Mutating a minibinder against DNA polymerase III subunit delta

The target is DNA polymerase III subunit delta from Nostocales, possibly a single domain of it: MPTYLYFGENEFFLTRTIKQLKTHTLDQQWANFNYTEYPPESKETIPQALSDIMTPAVGSGGRLVHLPNSTLLGVCSKEILLQLESILPKIPSTNTLLITNTHKPDARNKSVKLLLESAQVQEFPLIPQWQTEALIQQARTLADEVGVTLTTDAYTVLIDYTGNHTQLIFTELEKLKT

The starting design is a 71-residue minibinder: SKESIQIAGLNRAELMIRNPDKLTVEQFEILLIYLKDFKKEYFPDNEELKKELNKKIEKLEEIYEEMKKKQ

The target site includes helical residues Gln29, Trp30, Phe33, Gln48, Ser51 and Asp52, a loop from Thr55 to Gly59, and Arg63 on a strand. The binder meets it mainly with its first and second helices. All structures and binding outcomes here come from computation, not experiment. Each step mutates the baseline, meaning the best design so far, and is compared with it.

Step 1. Problem: What does Ser4Gln, in the binder's first helix, do? Solution: Computed binding stays about level, so the mutation is not kept. Serine rests against target Gln48, while the longer glutamine reaches target Pro47 and hydrogen-bonds to Ser51. One set of contacts seems simply to replace another.

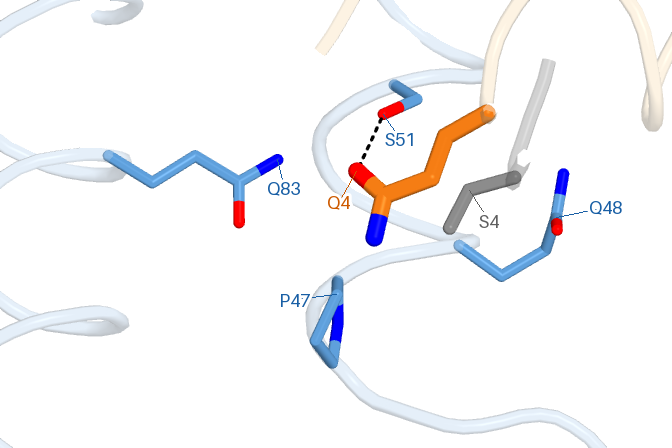
Ser4Gln near target Pro47, Gln48 and Ser51, with the old side chain gray, the new one orange and target residues blue. These views use one predicted model apiece and draw its polar contacts as dashes; some don't hold up in repeat predictions, and the text doesn't count them.

Step 2. Problem: How does the binder fare with Ile7Leu in the first helix? Solution: Computed binding goes down sharply, and Ile7 stays. Isoleucine only grazes target Gln48, and the leucine variant cannot be placed reliably on the target. So faint a contact does not explain the loss, though the different branching might disturb the binder's own packing.

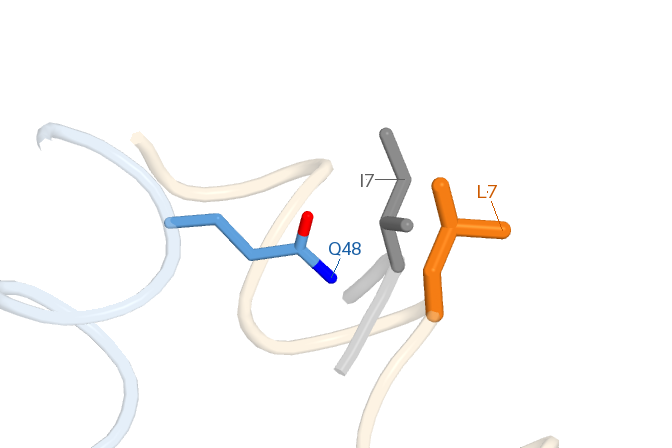
Ile7Leu with target Gln48.

Step 3. Problem: What follows from Leu31Tyr in the binder's second helix? Solution: The result is a large fall in computed binding, and the baseline stands. Leucine lies against target Phe33 and Val58, whereas the tyrosine variant has no dependable bound arrangement. A bulky ring with a polar hydroxyl may suit this hydrophobic spot poorly.

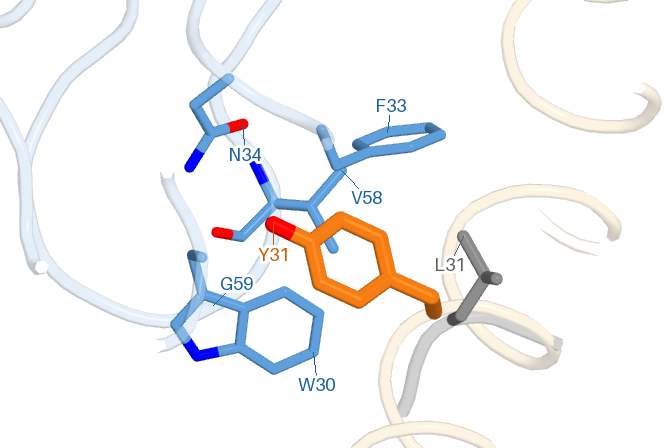
Leu31Tyr overlaid on the baseline's pose, with target Trp30, Phe33 and Val58.

Step 4. Problem: What happens when Ala8Leu in the first helix is paired with Tyr42Ala in the second? Solution: Computed binding goes far down, and neither is kept. Binder Ala8 brushes target Asp52 and binder Tyr42 brushes target Pro56, but the variant's placement is too uncertain to read. Leucine may crowd the interface, or losing the ring may leave a gap; the pair cannot tell us which.

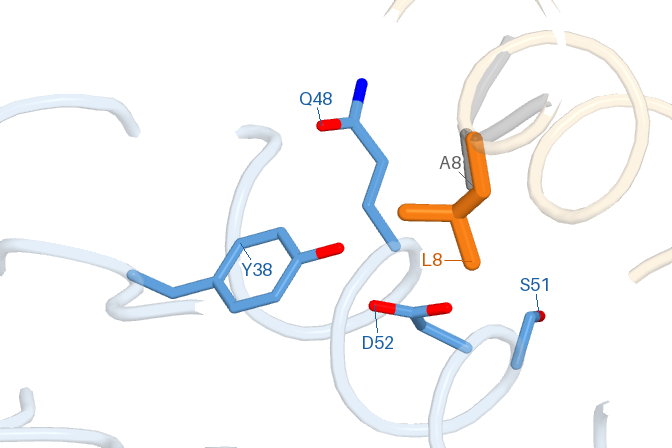
Ala8Leu overlaid on the baseline's pose, with target Gln48, Ser51 and Asp52.

Step 5. Problem: What is the effect of Met16Phe in the first helix with Gln27Met in the second? Solution: Computed binding goes up by a wide margin, and both enter the baseline. Binder Phe16 keeps methionine's contact with target Phe33 and adds Val58. Binder Met27 keeps glutamine's contact with target Trp30 and adds Gln29. Fuller nonpolar coverage of these aromatic residues is a plausible reason, though neither mutation can be credited alone. Binder Arg12 also gains hydrogen bonds to target Asn34 and the backbones of Phe33 and Pro56, while binder Ser1 and Ile5 lose their contacts.

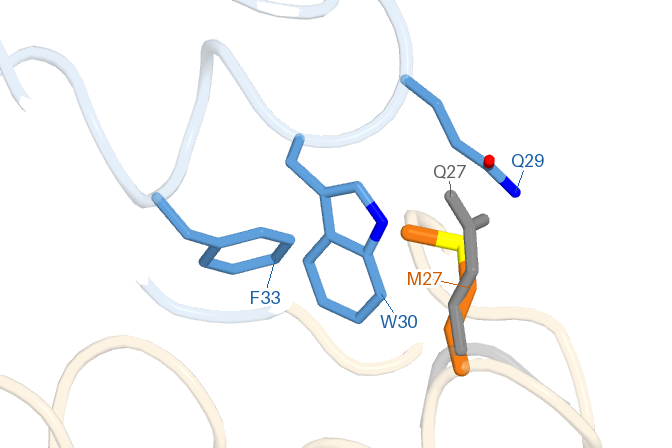
Gln27Met with target Gln29, Trp30 and Phe33.

Step 6. Problem: How do Ala8Val in the first helix and Tyr42Phe in the second perform together? Solution: Computed binding goes up, and both are carried forward. Valine extends alanine's contact with target Asp52 to Gln48. Tyrosine only skims target Met54 and Pro56, whereas phenylalanine settles against Thr55. Binder Arg12 exchanges its recently gained hydrogen bonds for a salt bridge to target Asp52 and a hydrogen bond to Thr55, and binder Ile5 regains target Ser51. The pair appears to seat the binder more snugly, with each mutation's share unknown.

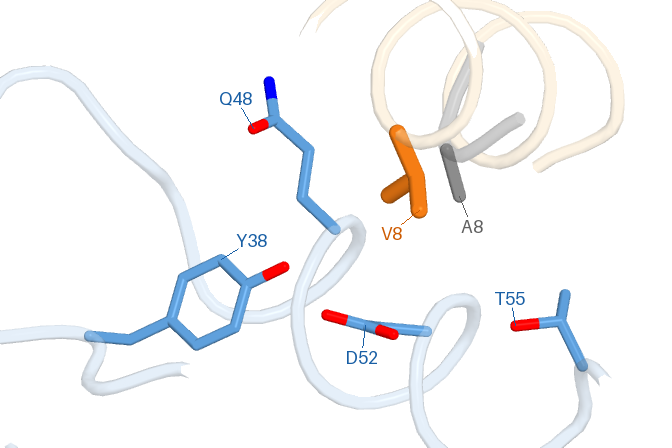
Ala8Val with target Gln48, Asp52 and Thr55.

Step 7. Problem: What does Leu31Ile in the binder's second helix do? Solution: Up goes computed binding, and Ile31 joins the baseline. Leucine by now makes only glancing contact with target Val58, while isoleucine lies against target Trp30. Branching nearer the backbone probably presents its nonpolar surface better to the tryptophan ring. The gain comes even though binder Tyr34 loses its hydrogen bond to target Arg63.

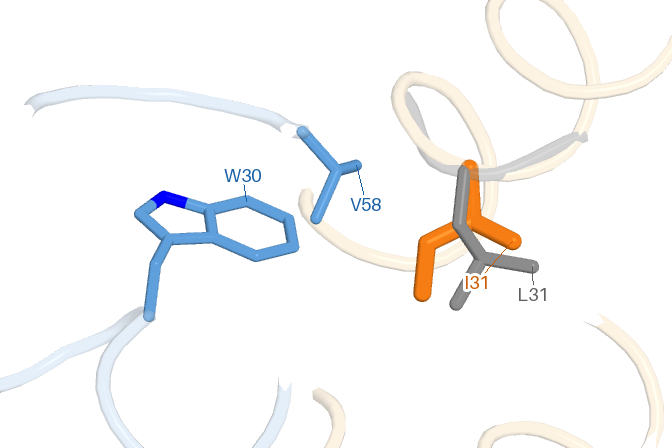
Leu31Ile with target Trp30 and Val58.

Step 8. Problem: What comes of Ser4Tyr in the first helix with Phe42Asp in the second? Solution: Computed binding goes down steeply, so both are dropped. Tyrosine makes firmer contact than serine with target Pro47 and Gln48, but aspartate gives up phenylalanine's contact with target Thr55 and finds no lasting partner. Binder Ile5 also leaves target Ser51, and binder Val8 leaves target Gln48. Either the added bulk or the new charge could be unsettling this end of the interface.

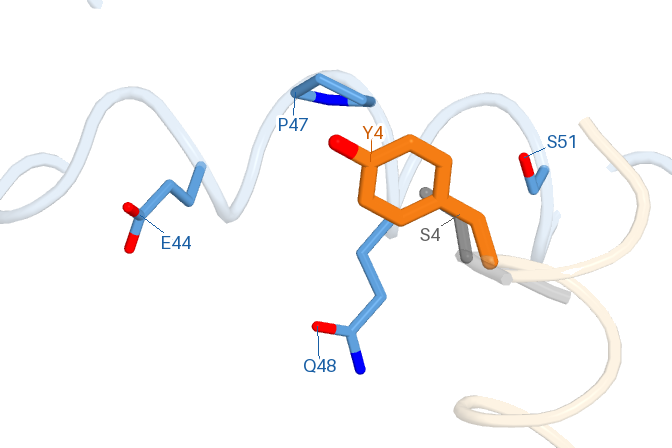
Ser4Tyr with target Pro47, Gln48 and Ser51.

Step 9. Problem: How does the binder respond to Ser4Gln in the first helix plus Phe38Tyr in the second? Solution: Computed binding is essentially unchanged, and the baseline remains. Glutamine turns serine's faint contacts into packing against target Pro47 and a hydrogen bond to Ser51. Binder Tyr38 covers target Thr55 as phenylalanine does, so the hydroxyl seems tolerated. Binder Ile5 gains contact with that threonine as binder Phe42 loses it.

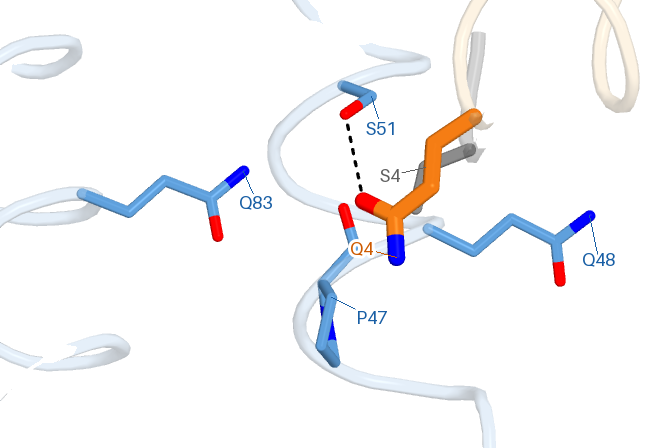
Ser4Gln with target Pro47, Gln48 and Ser51.

Step 10. Problem: What is the result of Phe16Tyr in the first helix with Lys22Val in the following loop? Solution: Computed binding goes down heavily, and neither is retained. Binder Phe16 sits against target Phe33 and Val58, and binder Lys22 grazes target Asn32 and Phe33; the variant has no trustworthy placement. Burying a hydroxyl among nonpolar groups could be costly, but valine might also distort the loop.

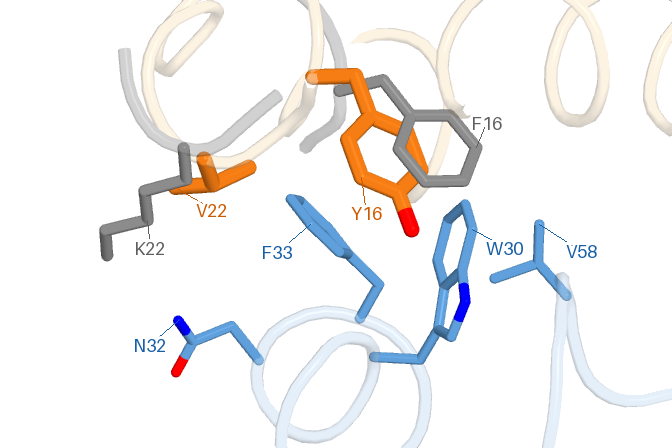
Phe16Tyr and Lys22Val overlaid on the baseline's pose, with target Asn32, Phe33 and Val58.

Step 11. Problem: What happens with Phe16Lys in the first helix and Ile31Tyr in the second? Solution: A large drop in computed binding leaves the baseline in place. Lysine still touches target Phe33 and hydrogen-bonds to the Asn32 backbone, but loses Val58. Tyrosine meets target Phe33 and Val58 instead of Trp30. Binder Leu15 loses target Phe33, and binder Arg12 moves from target Thr55 and Arg63 to Thr36. Both mutations bring polarity into the hydrophobic patch, and step 3 suggests that the tyrosine could be harmful by itself.

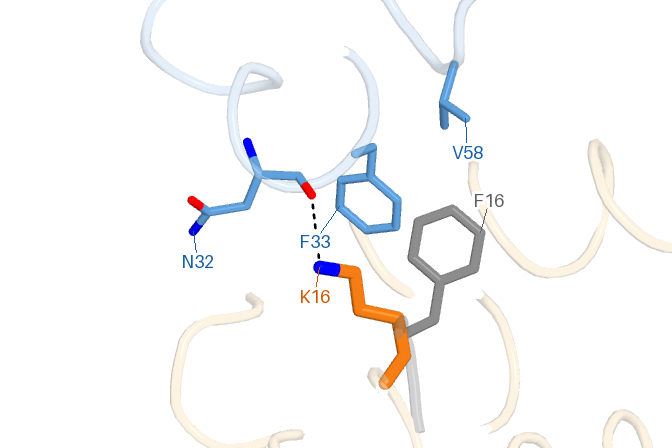
Phe16Lys with target Asn32, Phe33 and Val58.

Step 12. Problem: How do Ile31Arg and Phe42Tyr, both in the second helix, fare? Solution: Computed binding goes a long way down, and both are discarded. Binder Ile31 contacts target Trp30 and binder Phe42 contacts target Thr55, but the variant's position cannot be modelled with confidence. Earlier baselines accommodate Tyr42, so a long, charged arginine in the hydrophobic patch is the likelier cause, though it is not tested alone.

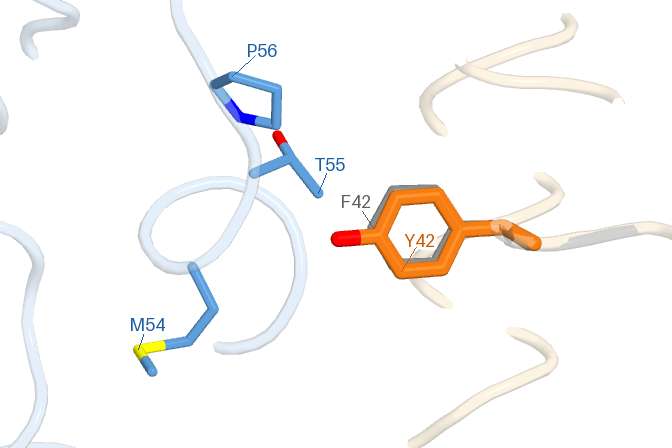
Phe42Tyr overlaid on the baseline's pose, with target Met54, Thr55 and Pro56.

Step 13. Problem: What does Ser4Gln, in the first helix, do alone on the current baseline? Solution: Computed binding holds steady, and serine stays. Where serine lightly meets target Pro47, Gln48 and Ser51, glutamine now leans on Gln48 without a hydrogen bond. Its shifting partners across steps suggest that it has no strongly preferred place.

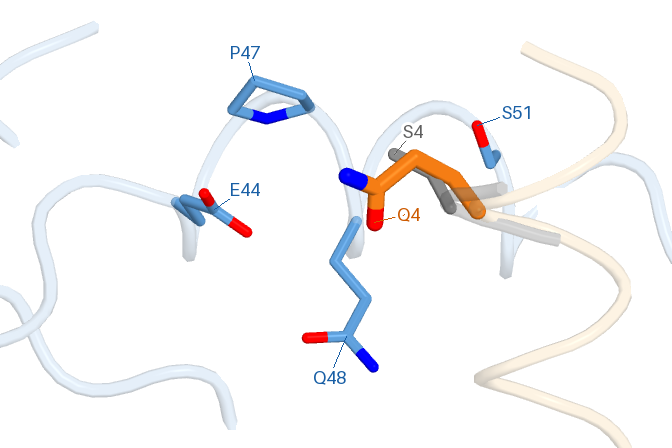
Ser4Gln with target Glu44, Pro47, Gln48 and Ser51.

Step 14. Problem: What is the effect of Ser4Glu in the first helix? Solution: Computed binding hardly moves, so the baseline is unchanged. Glutamate replaces serine's light contacts with packing against target Pro47 and a hydrogen bond to Ser51, much as glutamine can. The position seems exposed enough to accept a negative charge.

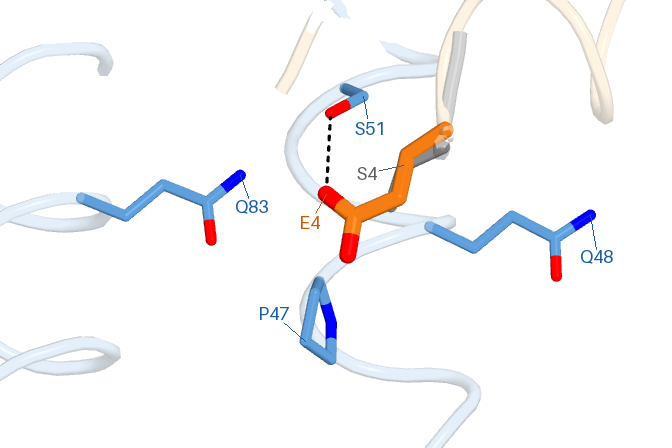
Ser4Glu with target Pro47, Gln48 and Ser51.

Step 15. Problem: What follows from Asn11Lys in the binder's first helix? Solution: Computed binding is about the same, and the mutation is left out. Asparagine just reaches target Gln48, while the longer lysine hydrogen-bonds to it. Such a bond may do little more than replace one to water.

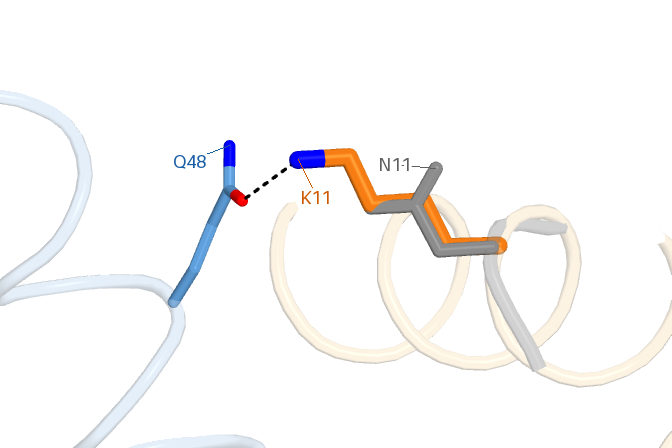
Asn11Lys with target Gln48.

Step 16. Problem: How does the first helix respond to Val8Arg with Arg12Asp? Solution: Computed binding goes down, and Val8 and Arg12 stay. Binder Arg12 forms a salt bridge with target Asp52 and a hydrogen bond with Thr55, despite lying beside the like-charged Arg63. In the variant, binder Asp12 pairs with target Arg63, and binder Arg8 takes over the bridge to Asp52 but also lies near Arg63. Several contacts disappear: binder Ile5 with target Ser51, binder Asn19 with target Phe33, and binder Phe42 with target Thr55. The added charge pairing apparently fails to make up for the looser fit.

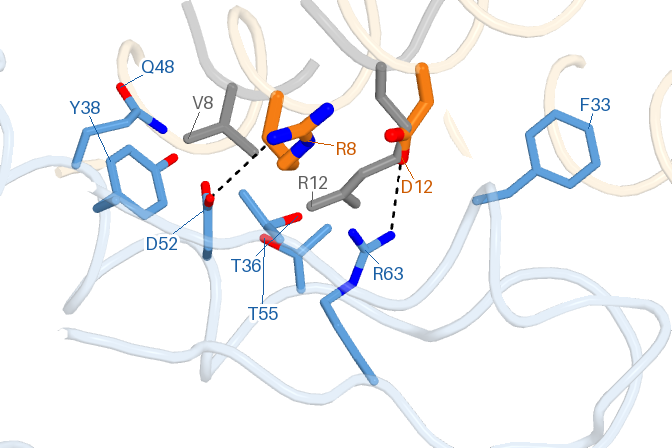
Val8Arg and Arg12Asp with target Asp52, Thr55 and Arg63.

Step 17. Problem: What does Glu41Arg in the binder's second helix do? Solution: Computed binding shows no clear change, and Glu41 stays. Glutamate has no consistent target contact, and arginine only skims target Pro56, so the charge reversal probably lies too far out to matter. Binder Phe42 slips off target Thr55 without evident cost.

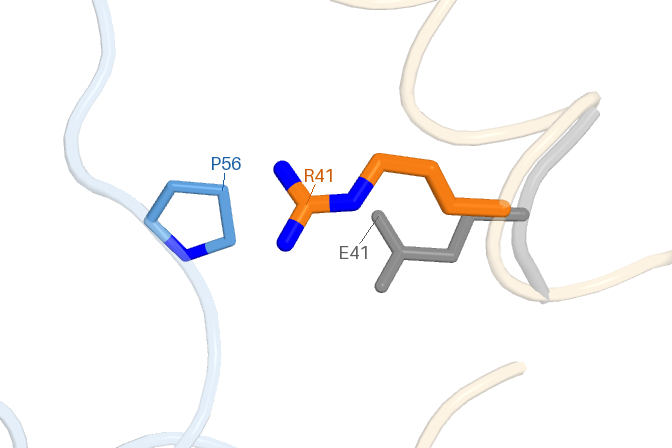
Glu41Arg with target Pro56.

The best design is the baseline from step 7, carrying Ala8Val, Met16Phe, Gln27Met, Leu31Ile and Tyr42Phe. Its computed binding is far above that of the start, and its interface is predicted with confidence.

Its sequence is: SKESIQIVGLNRAELFIRNPDKLTVEMFEIILIYLKDFKKEFFPDNEELKKELNKKIEKLEEIYEEMKKKQ

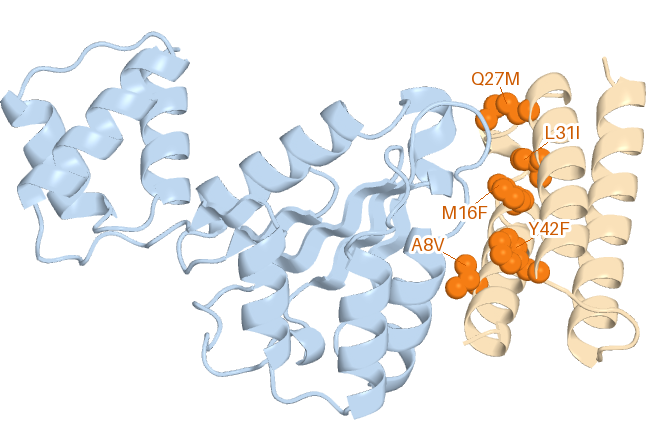
The whole final complex, with the target pale blue, the binder pale orange and the side chains that differ from the start as orange spheres.

The predictions favor a binder that covers target Trp30, Phe33 and Val58 with well-fitted nonpolar side chains. Binder Met27, Ile30 and Ile31 meet the tryptophan. Binder Phe16 spans the phenylalanine and valine, with Leu15, Asn19 and Leu23 also surrounding the phenylalanine. Along the target's loop, binder Tyr34 lies over Pro56 to Val58 and hydrogen-bonds to the Pro56 backbone, while aromatic rings at binder positions 38 and 42 meet target Thr55, the latter less consistently. On the polar side, the predictions favor a compact binder Val8 against target Gln48 and Asp52, with binder Arg12 pairing with target Asp52 and Thr55.

They disfavor leucine at binder position 7 and tyrosine at 31. On the evidence of paired mutations only, they also argue against polar groups at 16, arginine at 31, losing the ring at 42, large side chains at 8 and charge reversal at 12. The polar replacements tried at binder positions 4 (glutamine and glutamate), 11 and 41 leave computed binding about level, even when they add a hydrogen bond.